# Fitting a nanobody to a bacterial protein tyrosine phosphatase

The site on this bacterial protein tyrosine phosphatase mixes oily and acidic side chains across helices and loops. Covering oily groups pays, but stripping water from charged ones has a cost, and a binder must manage both on one surface.

Target sequence: MYREQLLFVCSRNQWRSPTAAALFDNSERYIAKSAGTSDSARIKITPGLINWADRIFVMEKRHTAILQRNYPDLIEGKSVIVLHISDDYQYQDPELIEILESRLAEYLE

Starting nanobody: QVQLVESGGGLVQAEGSLRLSCLVSGDLFSKGAVGWYRQAPGKQREFVARIGIFGNLLYADSVRGRFTISKDNSKKTLYLQMGSLQPEDTAVYYCRLYRGVEYWGQGTQVTVSS

Folding the sequences together gives this model.
């Protein structure tokens, strides 16, 4: 069974986007990966990751702007959703997990 | 509207096992994060285990490897299989559902004798 492929993006890929991806480690419906927009990101975003994704979730509007500037042709036809989650959390913070789940539930099942 | 009713608690000897159940009324069971918390006398309520909205499992370090959380959406029931029980696991165990608002059950007593 094909699972929908989700890419989560923040700046450095240390806390917010890896926490979001980990929500789906046991999912039968989704496969998740994460990446960062910064040159110093733990996992840097690539054209391959953008192409791999069925939907892209970014933490802030500025991440969308960076993706559009750096990969305009790839982003033009891609679904990119802003979650509006500030850089105030560490990896697996319980508050971050509950915010992520609440907001993602508006888009996912 | 949403009610959570725990059952399955009781007295058990150390190294024994128990299975807790939590029946959830209403339509939120399959849409929320569900989990177990516990509170021993004189202590703060602490996290035990949860199943997230999208299925990810989390366990407190103190129970990892001994407890297994699971759920059955068709029965609207959350389970906690507790193995290798120790006296330190003695507490009132509470079921929790969270979807923007939290809901709690009344709790079920688990007592582990040495």
């Amino acid at each position: 069974m094909y699972r929908e492929q989700l890419l989560f993006v923040c700046s450095r890929n240390q806390w917010r986007s890896p926490t979001a991806a980990a929500l789906f480690d046991n999912s039968e419906r989704y496969i998740a990966k994460s990446a960062g927009t910064s040159d110093s990101a733990r996992i840097k975003i690539t054209p391959g990751l953008i192409n791999w994704a069925d939907r892209i979730f970014v933490m802030e509007k500025r991440h969308t702007a960076i993706l559009q500037r750096n990969y305009p042709d790839l982003i033009e036809g891609k679904s990119v959703i802003v979650l509006h989650i500030s850089d105030d959390y560490q990896y697996q913070d319980p508050e971050l997990i509950e915010i992520l789940e609440s907001r993602l539930a508006e888009y996912l099942e | 509207q949403v009610q959570l009713v725990e059952s399955g608690g009781g007295l058990v000897q150390a190294e024994g096992s128990l299975r807790l159940s939590c029946l959830v009324s209403g339509d939120l069971f399959s849409k929320g994060a569900v989990g177990w918390y516990r509170q021993a006398p004189g202590k703060q309520r602490e996290f035990v285990a949860r199943i997230g909205i999208f299925g990810n499992l989390l366990y407190a370090d103190s129970v990892r490897g001994r407890f297994t959380i699971s759920k059955d959406n068709s029965k609207k029931t959350l389970y906690l299989q507790m193995g290798s029980l120790q006296p330190e696991d003695t507490a009132v165990y509470y079921c929790r559902l969270y979807r923007g608002v939290e809901y709690w059950g009344q709790g079920t007593q688990v007592t582990v004798s040495s």

All structures and outcomes here are computed, and none has been checked by experiment. Numbering runs sequentially along each chain, without an antibody scheme. Each round edits the nanobody's running best, initially the starting design.

## CDR2 and the neighbouring loops

Round 1. What is the verdict on R50K with I53N, both in CDR2?

Result: Unfavourable, with far weaker predicted binding. Binder Arg50 starts in a salt bridge with target Glu101, which binder Ile53 also lies against and hydrogen-bonds through its backbone. The variant cannot be placed reliably on the target, so neither edit can be blamed alone.

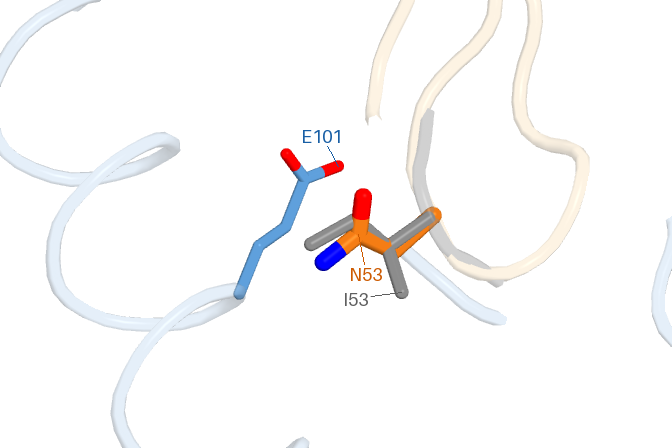
I53N beside target Glu101, with the old side chain gray, the new one orange and target residues blue. These views use one predicted model apiece and draw its polar contacts as dashes; the text counts only contacts that most of the models share.

Round 2. Does the F54W variant bind more or less avidly than the running best?

Result: More avidly, by prediction, and F54W is carried forward. In CDR2, Phe54 rests on target Phe24, Glu101, Leu104 and Leu108. Tryptophan keeps these, adds target Leu23, Tyr30 and Ala105, and hydrogen-bonds to the backbone of target Glu109. Its larger ring probably fills this mostly oily patch better, while offering an NH that phenylalanine lacks.

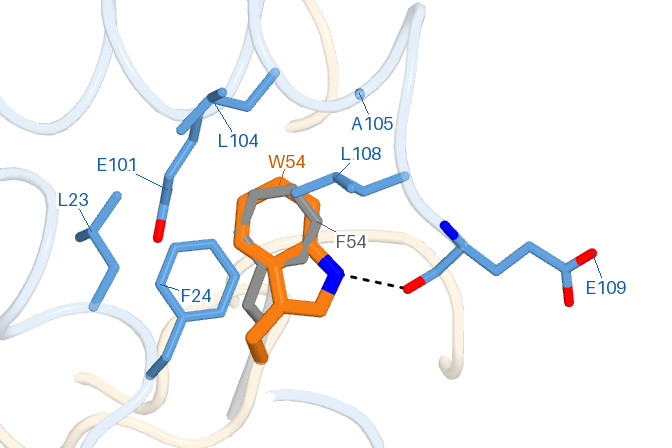
F54W among target Leu23, Phe24, Leu104, Leu108 and Glu109.

Round 3. Does L28F with L58F retain, exceed or fall short of the running best's binding?

Result: Predicted binding falls short. In CDR2, Leu58 only grazes target Gln92 and Ile97, whereas Phe58 settles on target Leu23 and Ile97. Binder Phe47 also reaches target Pro94, and binder Asn56 hydrogen-bonds to target Asn26. Position 28, in CDR1, makes no lasting contact either way. These gains leave the decline unexplained.

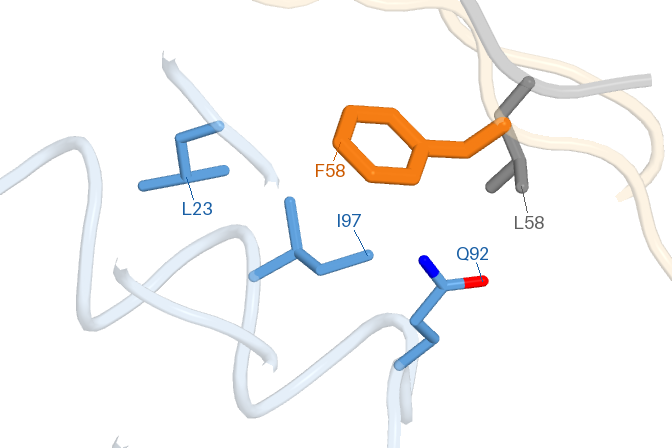
L58F near target Leu23, Gln92 and Ile97.

Round 4. How do A33N, R96L and Y98S fare together?

Result: Unfavourably, with weaker predicted binding. In CDR1, Asn33 makes a hydrogen bond to target Glu101, which alanine only brushed. In CDR3, however, Arg96's salt bridge and Tyr98's packing with target Glu98 both disappear. Losing these partners for the acid plausibly outweighs the new bond.

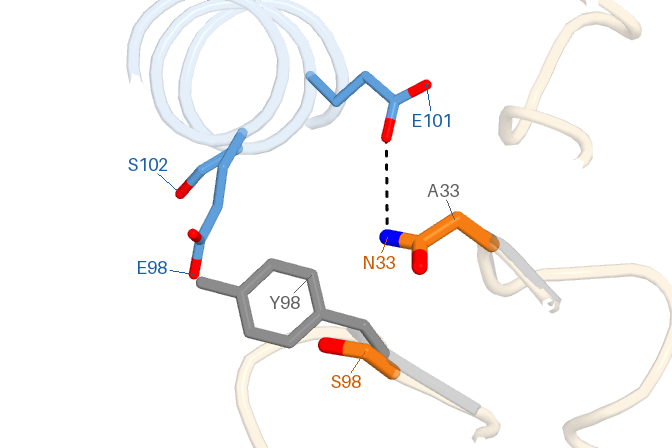
A33N and Y98S near target Glu98, Glu101 and Ser102.

## The surface around target Leu23 and Ile97

Round 5. Does N56G with L58F bind more or less avidly than the running best?

Result: Far more avidly, by prediction, and both edits are kept. Binder Asn56 lay against target Ala22 and Leu23; glycine instead makes a backbone-to-backbone hydrogen bond with Leu23. Binder Phe58 spreads over target Ala22, Leu23, Gln92 and Ile97, far beyond leucine's light touch. Framework Phe47 meets target Pro94, and binder Arg50 gains packing on target Ile97 and a salt bridge to target Glu98. Removing one side chain may let the loop and ring seat closer, though the two edits share the credit.

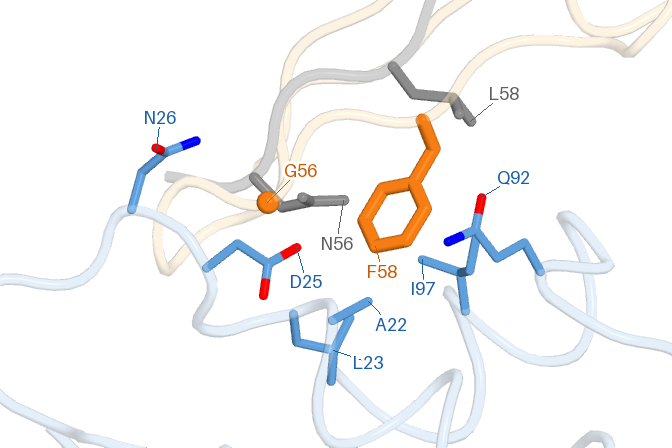
N56G and L58F near target Ala22, Leu23, Gln92 and Ile97.

Round 6. Does G52N with R96N retain, exceed or fall short of the running best?

Result: Predicted binding falls far short. In CDR2, Gly52 hardly meets target Glu101; asparagine presses on it and on target Leu23, whose backbone it hydrogen-bonds. But binder Arg50 and position 96 both lose their salt bridges to target Glu98, leaving binder Glu102 close to that like charge. Binder Ile53's backbone bond also goes. Crowding and lost charge pairing may both contribute.

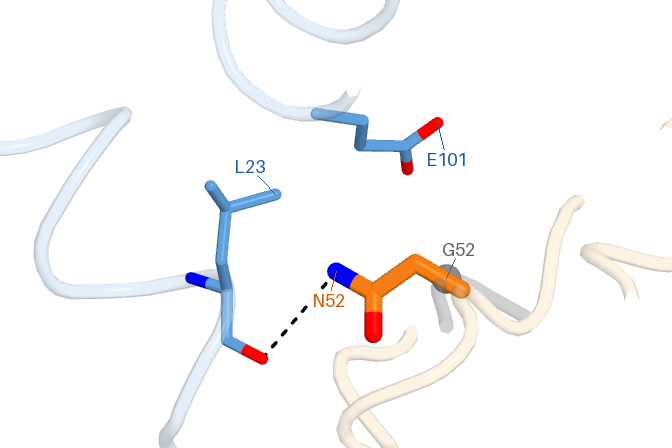
G52N beside target Leu23 and Glu101.

Round 7. What is the verdict on G52H alone?

Result: Unfavourable, with far weaker predicted binding. Histidine reaches target Leu23 and Ile97, which glycine did not, but binder Phe47 leaves target Pro94 and binder Arg50 leaves Ile97. A side chain here seems to wedge its neighbours away.

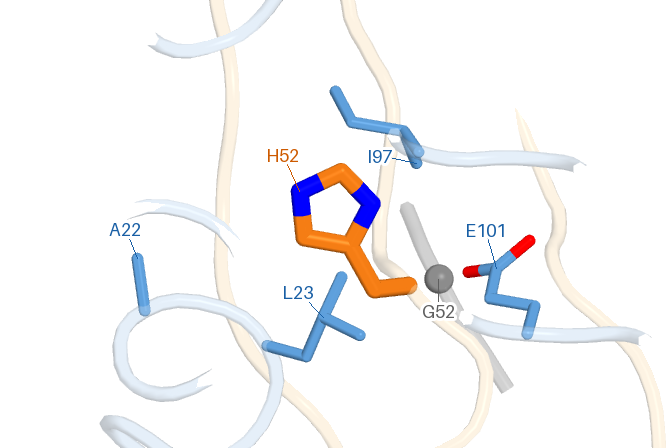
G52H near target Ala22, Leu23, Ile97 and Glu101.

## Binder positions 54 to 58

Round 8. Does combining G32A, W54F and F58L give more or less avid binding?

Result: Far less avid, by prediction. Binder Phe54 gives up target Tyr30, Ala105 and the Glu109 bond, while binder Leu58 holds only target Gln92. The contacts binder Phe47 and Arg50 gained in round 5 vanish, although binder Tyr98 regains target Glu98. Position 32, in CDR1, has no persistent contact either way, so the reduced aromatic coverage is the likelier cause.

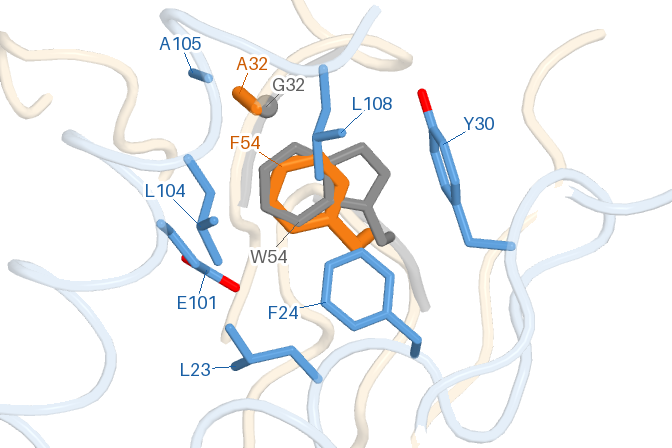
W54F and G32A, with target Phe24, Tyr30, Leu104 and Leu108.

Round 9. Does W54F alone retain, exceed or fall short of the running best?

Result: Predicted binding falls short. Phenylalanine keeps the core of the patch but again loses target Tyr30, Ala105 and the Glu109 bond. This confirms round 2, and the smaller drop suggests that round 8's other edits added to the cost.

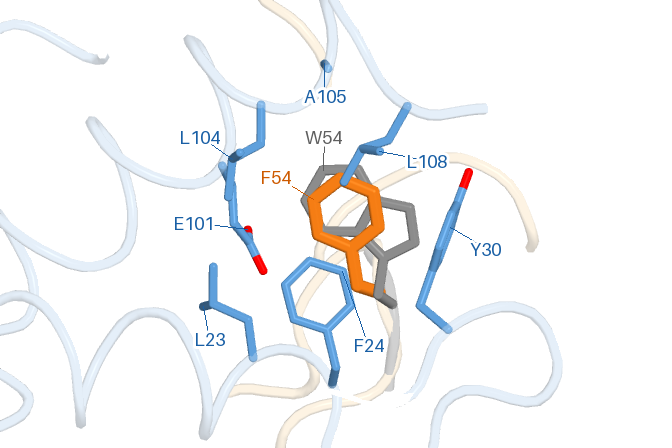
W54F among target Phe24, Tyr30, Ala105 and Leu108.

Round 10. What is the verdict on W54F, G55L and F58L?

Result: Unfavourable, with far weaker predicted binding. Binder Leu55 keeps glycine's backbone bond to target Asn26 and adds packing there. But Phe54 covers less than tryptophan, Leu58 releases target Ala22 and Leu23, and binder Phe47 and Arg50 lose their round 5 gains. These losses obscure leucine's own effect at 55.

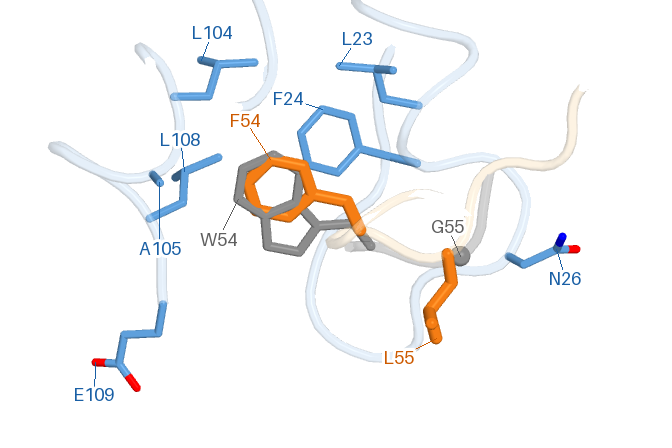
W54F and G55L near target Phe24, Asn26 and Leu108.

Round 11. Does the G56L variant bind more or less avidly?

Result: Far less avidly, by prediction. Leucine touches target Leu23 but forfeits glycine's backbone bond to it. Binder Phe47 loses target Pro94, and binder Arg50 loses target Ile97 and Glu98. Oily bulk here apparently holds the loop off the surface.

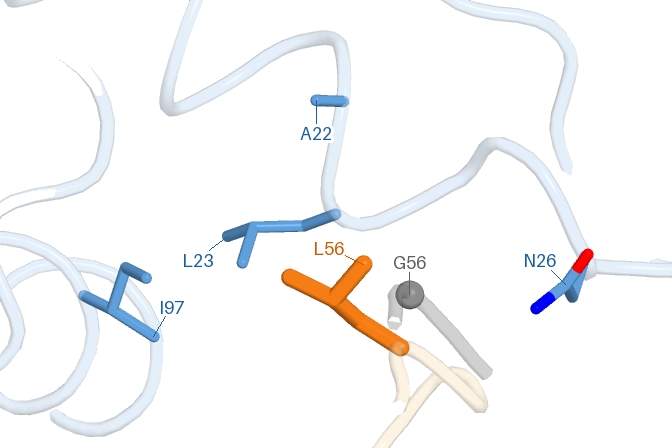
G56L near target Ala22, Leu23, Asn26 and Ile97.

Round 12. Does R50Y with G56R and L57R retain, exceed or fall short of the running best?

Result: Predicted binding is roughly retained, and the edits are not kept. Binder Tyr50 trades arginine's salt bridges for packing on target Pro94 and Glu98 and a hydrogen bond to Glu98. Binder Arg56 replaces glycine's bond with one to target Ala22's backbone, lies on Ala22 and Leu23, and pairs with target Asp25. Position 57 loses its faint contact with target Asn26. Gains and losses seem to cancel, so a large residue at 56 may be tolerable when it finds polar partners.

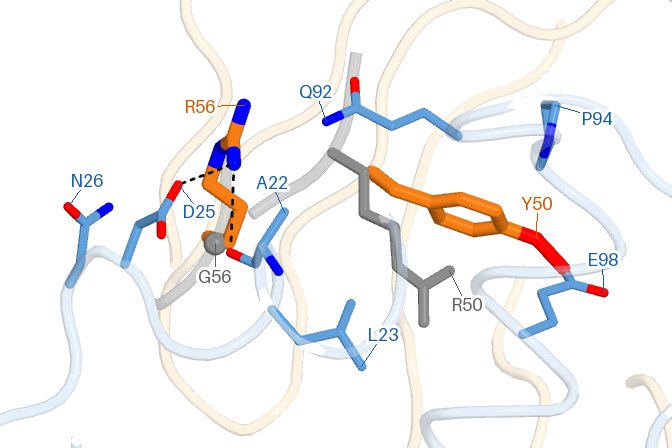
G56R and R50Y near target Ala22, Asp25, Pro94 and Glu98.

Round 13. How do K31R, W54F and F58L fare together?

Result: Unfavourably, with far weaker predicted binding. In CDR1, Arg31 just reaches target Glu109, where lysine had no stable contact. Binder positions 47, 50, 54 and 58 suffer the same losses as in round 10, which so light a touch seems unable to offset.

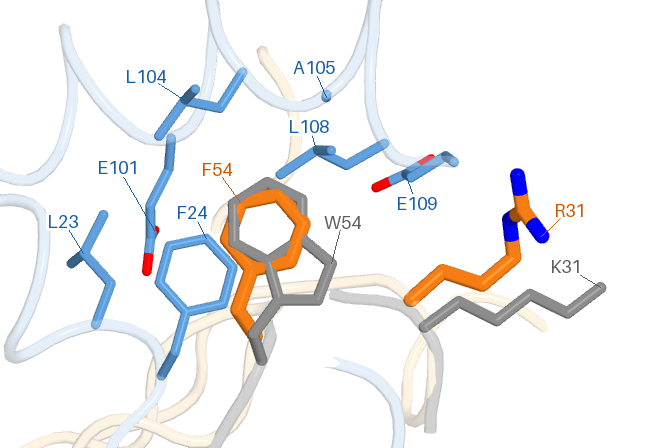
W54F and K31R near target Phe24, Leu108 and Glu109.

## Target Asn26, the acidic helix and the surface between

Round 14. Does combining A33G, G55E and Y98S give more or less avid binding?

Result: More avid, by prediction, and all three are carried forward. Binder Glu55 keeps the backbone bond to target Asn26 and adds packing there. Binder Ser98 hydrogen-bonds to target Glu98, which tyrosine no longer held, and Gly33, like alanine, only skims target Glu101. Binder Arg50 shifts its packing from target Ile97 to Glu98, and binder Trp54 loses target Leu23. The new polar pairing may help, but no edit is isolated. Ser98 made no such bond in round 4, when Arg96 was absent.

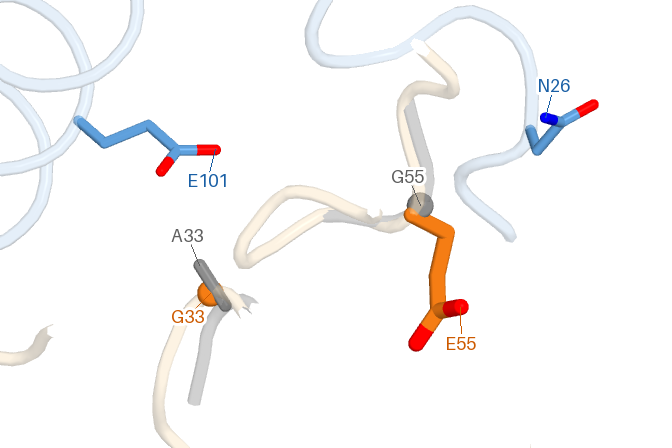
G55E and A33G near target Asn26 and Glu101.

Round 15. Does I53K retain, exceed or fall short of the running best?

Result: Predicted binding falls short. Lysine preserves the backbone bond to target Glu101 but loses isoleucine's packing and forms no salt bridge. A positive charge near an acid seems a poor substitute for a close fit.

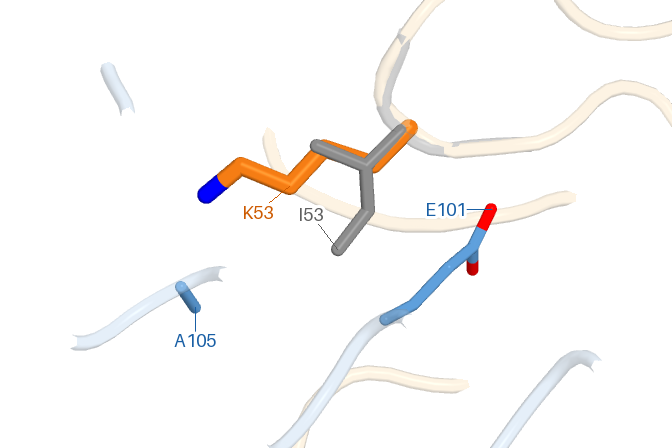
I53K near target Glu101 and Ala105.

Round 16. What is the verdict on E55G with F58L?

Result: Unfavourable, with far weaker predicted binding. Binder Gly55 keeps only the backbone bond to target Asn26. Binder Leu58 touches target Gln92, Pro94 and Ile97 but abandons Ala22 and Leu23. Leucine seems too small to span both sides, though either edit may contribute.

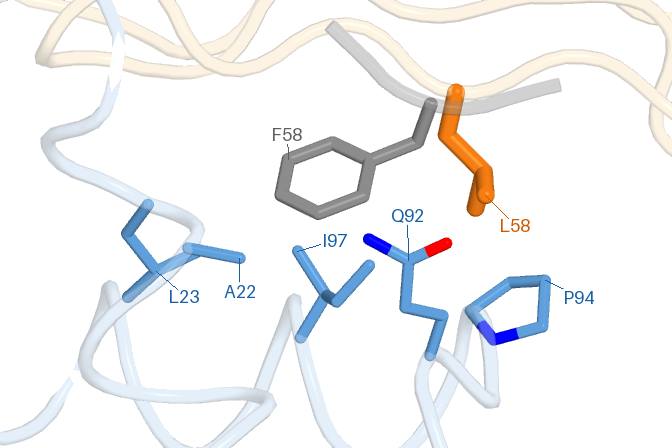
F58L near target Ala22, Leu23, Gln92, Pro94 and Ile97.

Round 17. Does L57K with F58Y bind more or less avidly?

Result: Far less avidly, by prediction. Binder Lys57 drops leucine's slight contact with target Asn26, and Tyr58 keeps only target Ile97. Binder Glu55's packing and Gly56's backbone bond also go. The added hydroxyl may fit poorly here, but the lysine could also disturb the loop.

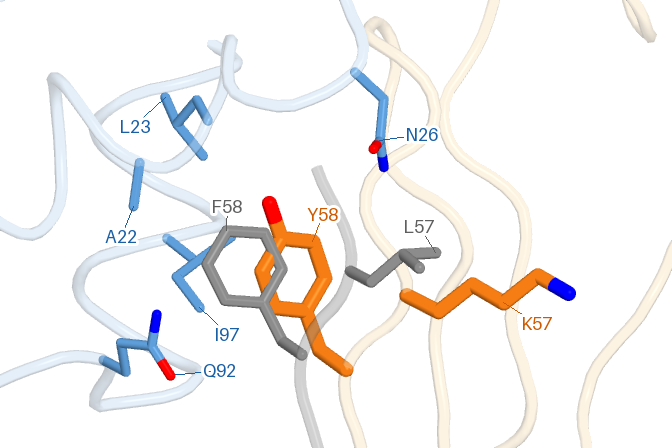
F58Y and L57K near target Leu23, Asn26 and Ile97.

Round 18. Does R96D retain, exceed or fall short of the running best?

Result: Predicted binding falls far short. Aspartate loses arginine's salt bridge to target Glu98, and binder Arg50 and Ser98 let go of that acid too, although binder Trp54 regains target Leu23. Arg96 probably anchors this network, consistent with the declines when leucine or asparagine replaces it.

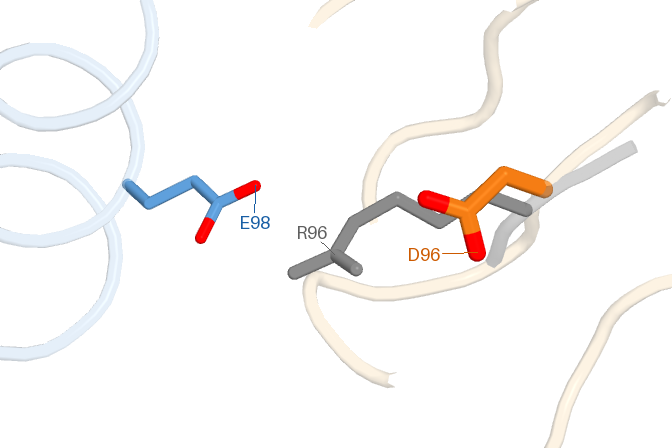
R96D beside target Glu98.

Round 19. What is the verdict on I53F, L57W and S98N?

Result: Unfavourable, with far weaker predicted binding. Binder Phe53 keeps isoleucine's contacts with target Glu101, Trp57 still only grazes target Asn26, and Asn98 still hydrogen-bonds to target Glu98. The contacts do not account for this drop.

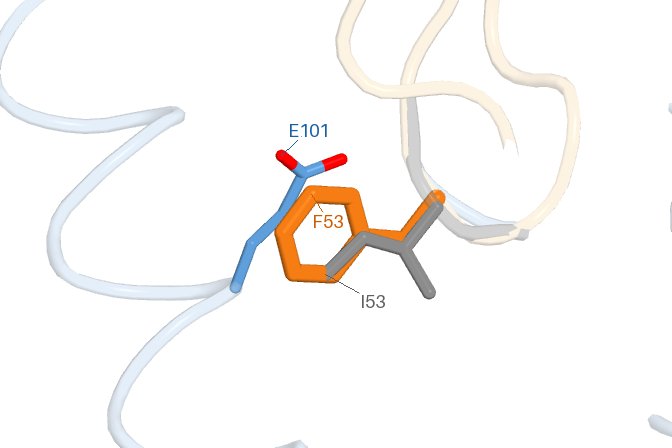
I53F beside target Glu101.

## What this target wants

The best design is round 14's, carrying A33G, F54W, G55E, N56G, L58F and Y98S. It is predicted to bind far better than the start.

Final nanobody: QVQLVESGGGLVQAEGSLRLSCLVSGDLFSKGGVGWYRQAPGKQREFVARIGIWEGLFYADSVRGRFTISKDNSKKTLYLQMGSLQPEDTAVYYCRLSRGVEYWGQGTQVTVSS

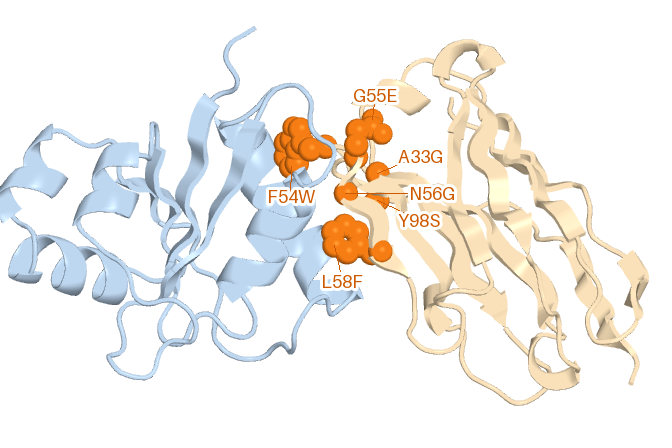
The final complex, with the target pale blue, the binder pale orange and side chains that differ from the start as orange spheres.

The predictions favour two aromatic anchors on the binder. Trp54 covers the patch around target Phe24, Tyr30 and Leu108 and bonds to Glu109's backbone. Phe58, paired with Gly56 and its backbone bond, spans target Ala22, Leu23, Gln92 and Ile97, while binder Phe47 rests on target Pro94.

For the target's acids, they favour binder Arg96 facing Glu98, Arg50 bridging Glu98 and Glu101, and Ile53 fitted against Glu101. Binder Gly33, Glu55 and Ser98 are supported only as a group.

They argue against bulk at binder position 52, lysine at 53, phenylalanine at 54, leucine at 56 and loss of the positive charge at 96. Replacing Phe58 also fares poorly, though always alongside other edits. Throughout, an added contact is worth little if it pulls neighbouring residues off the target.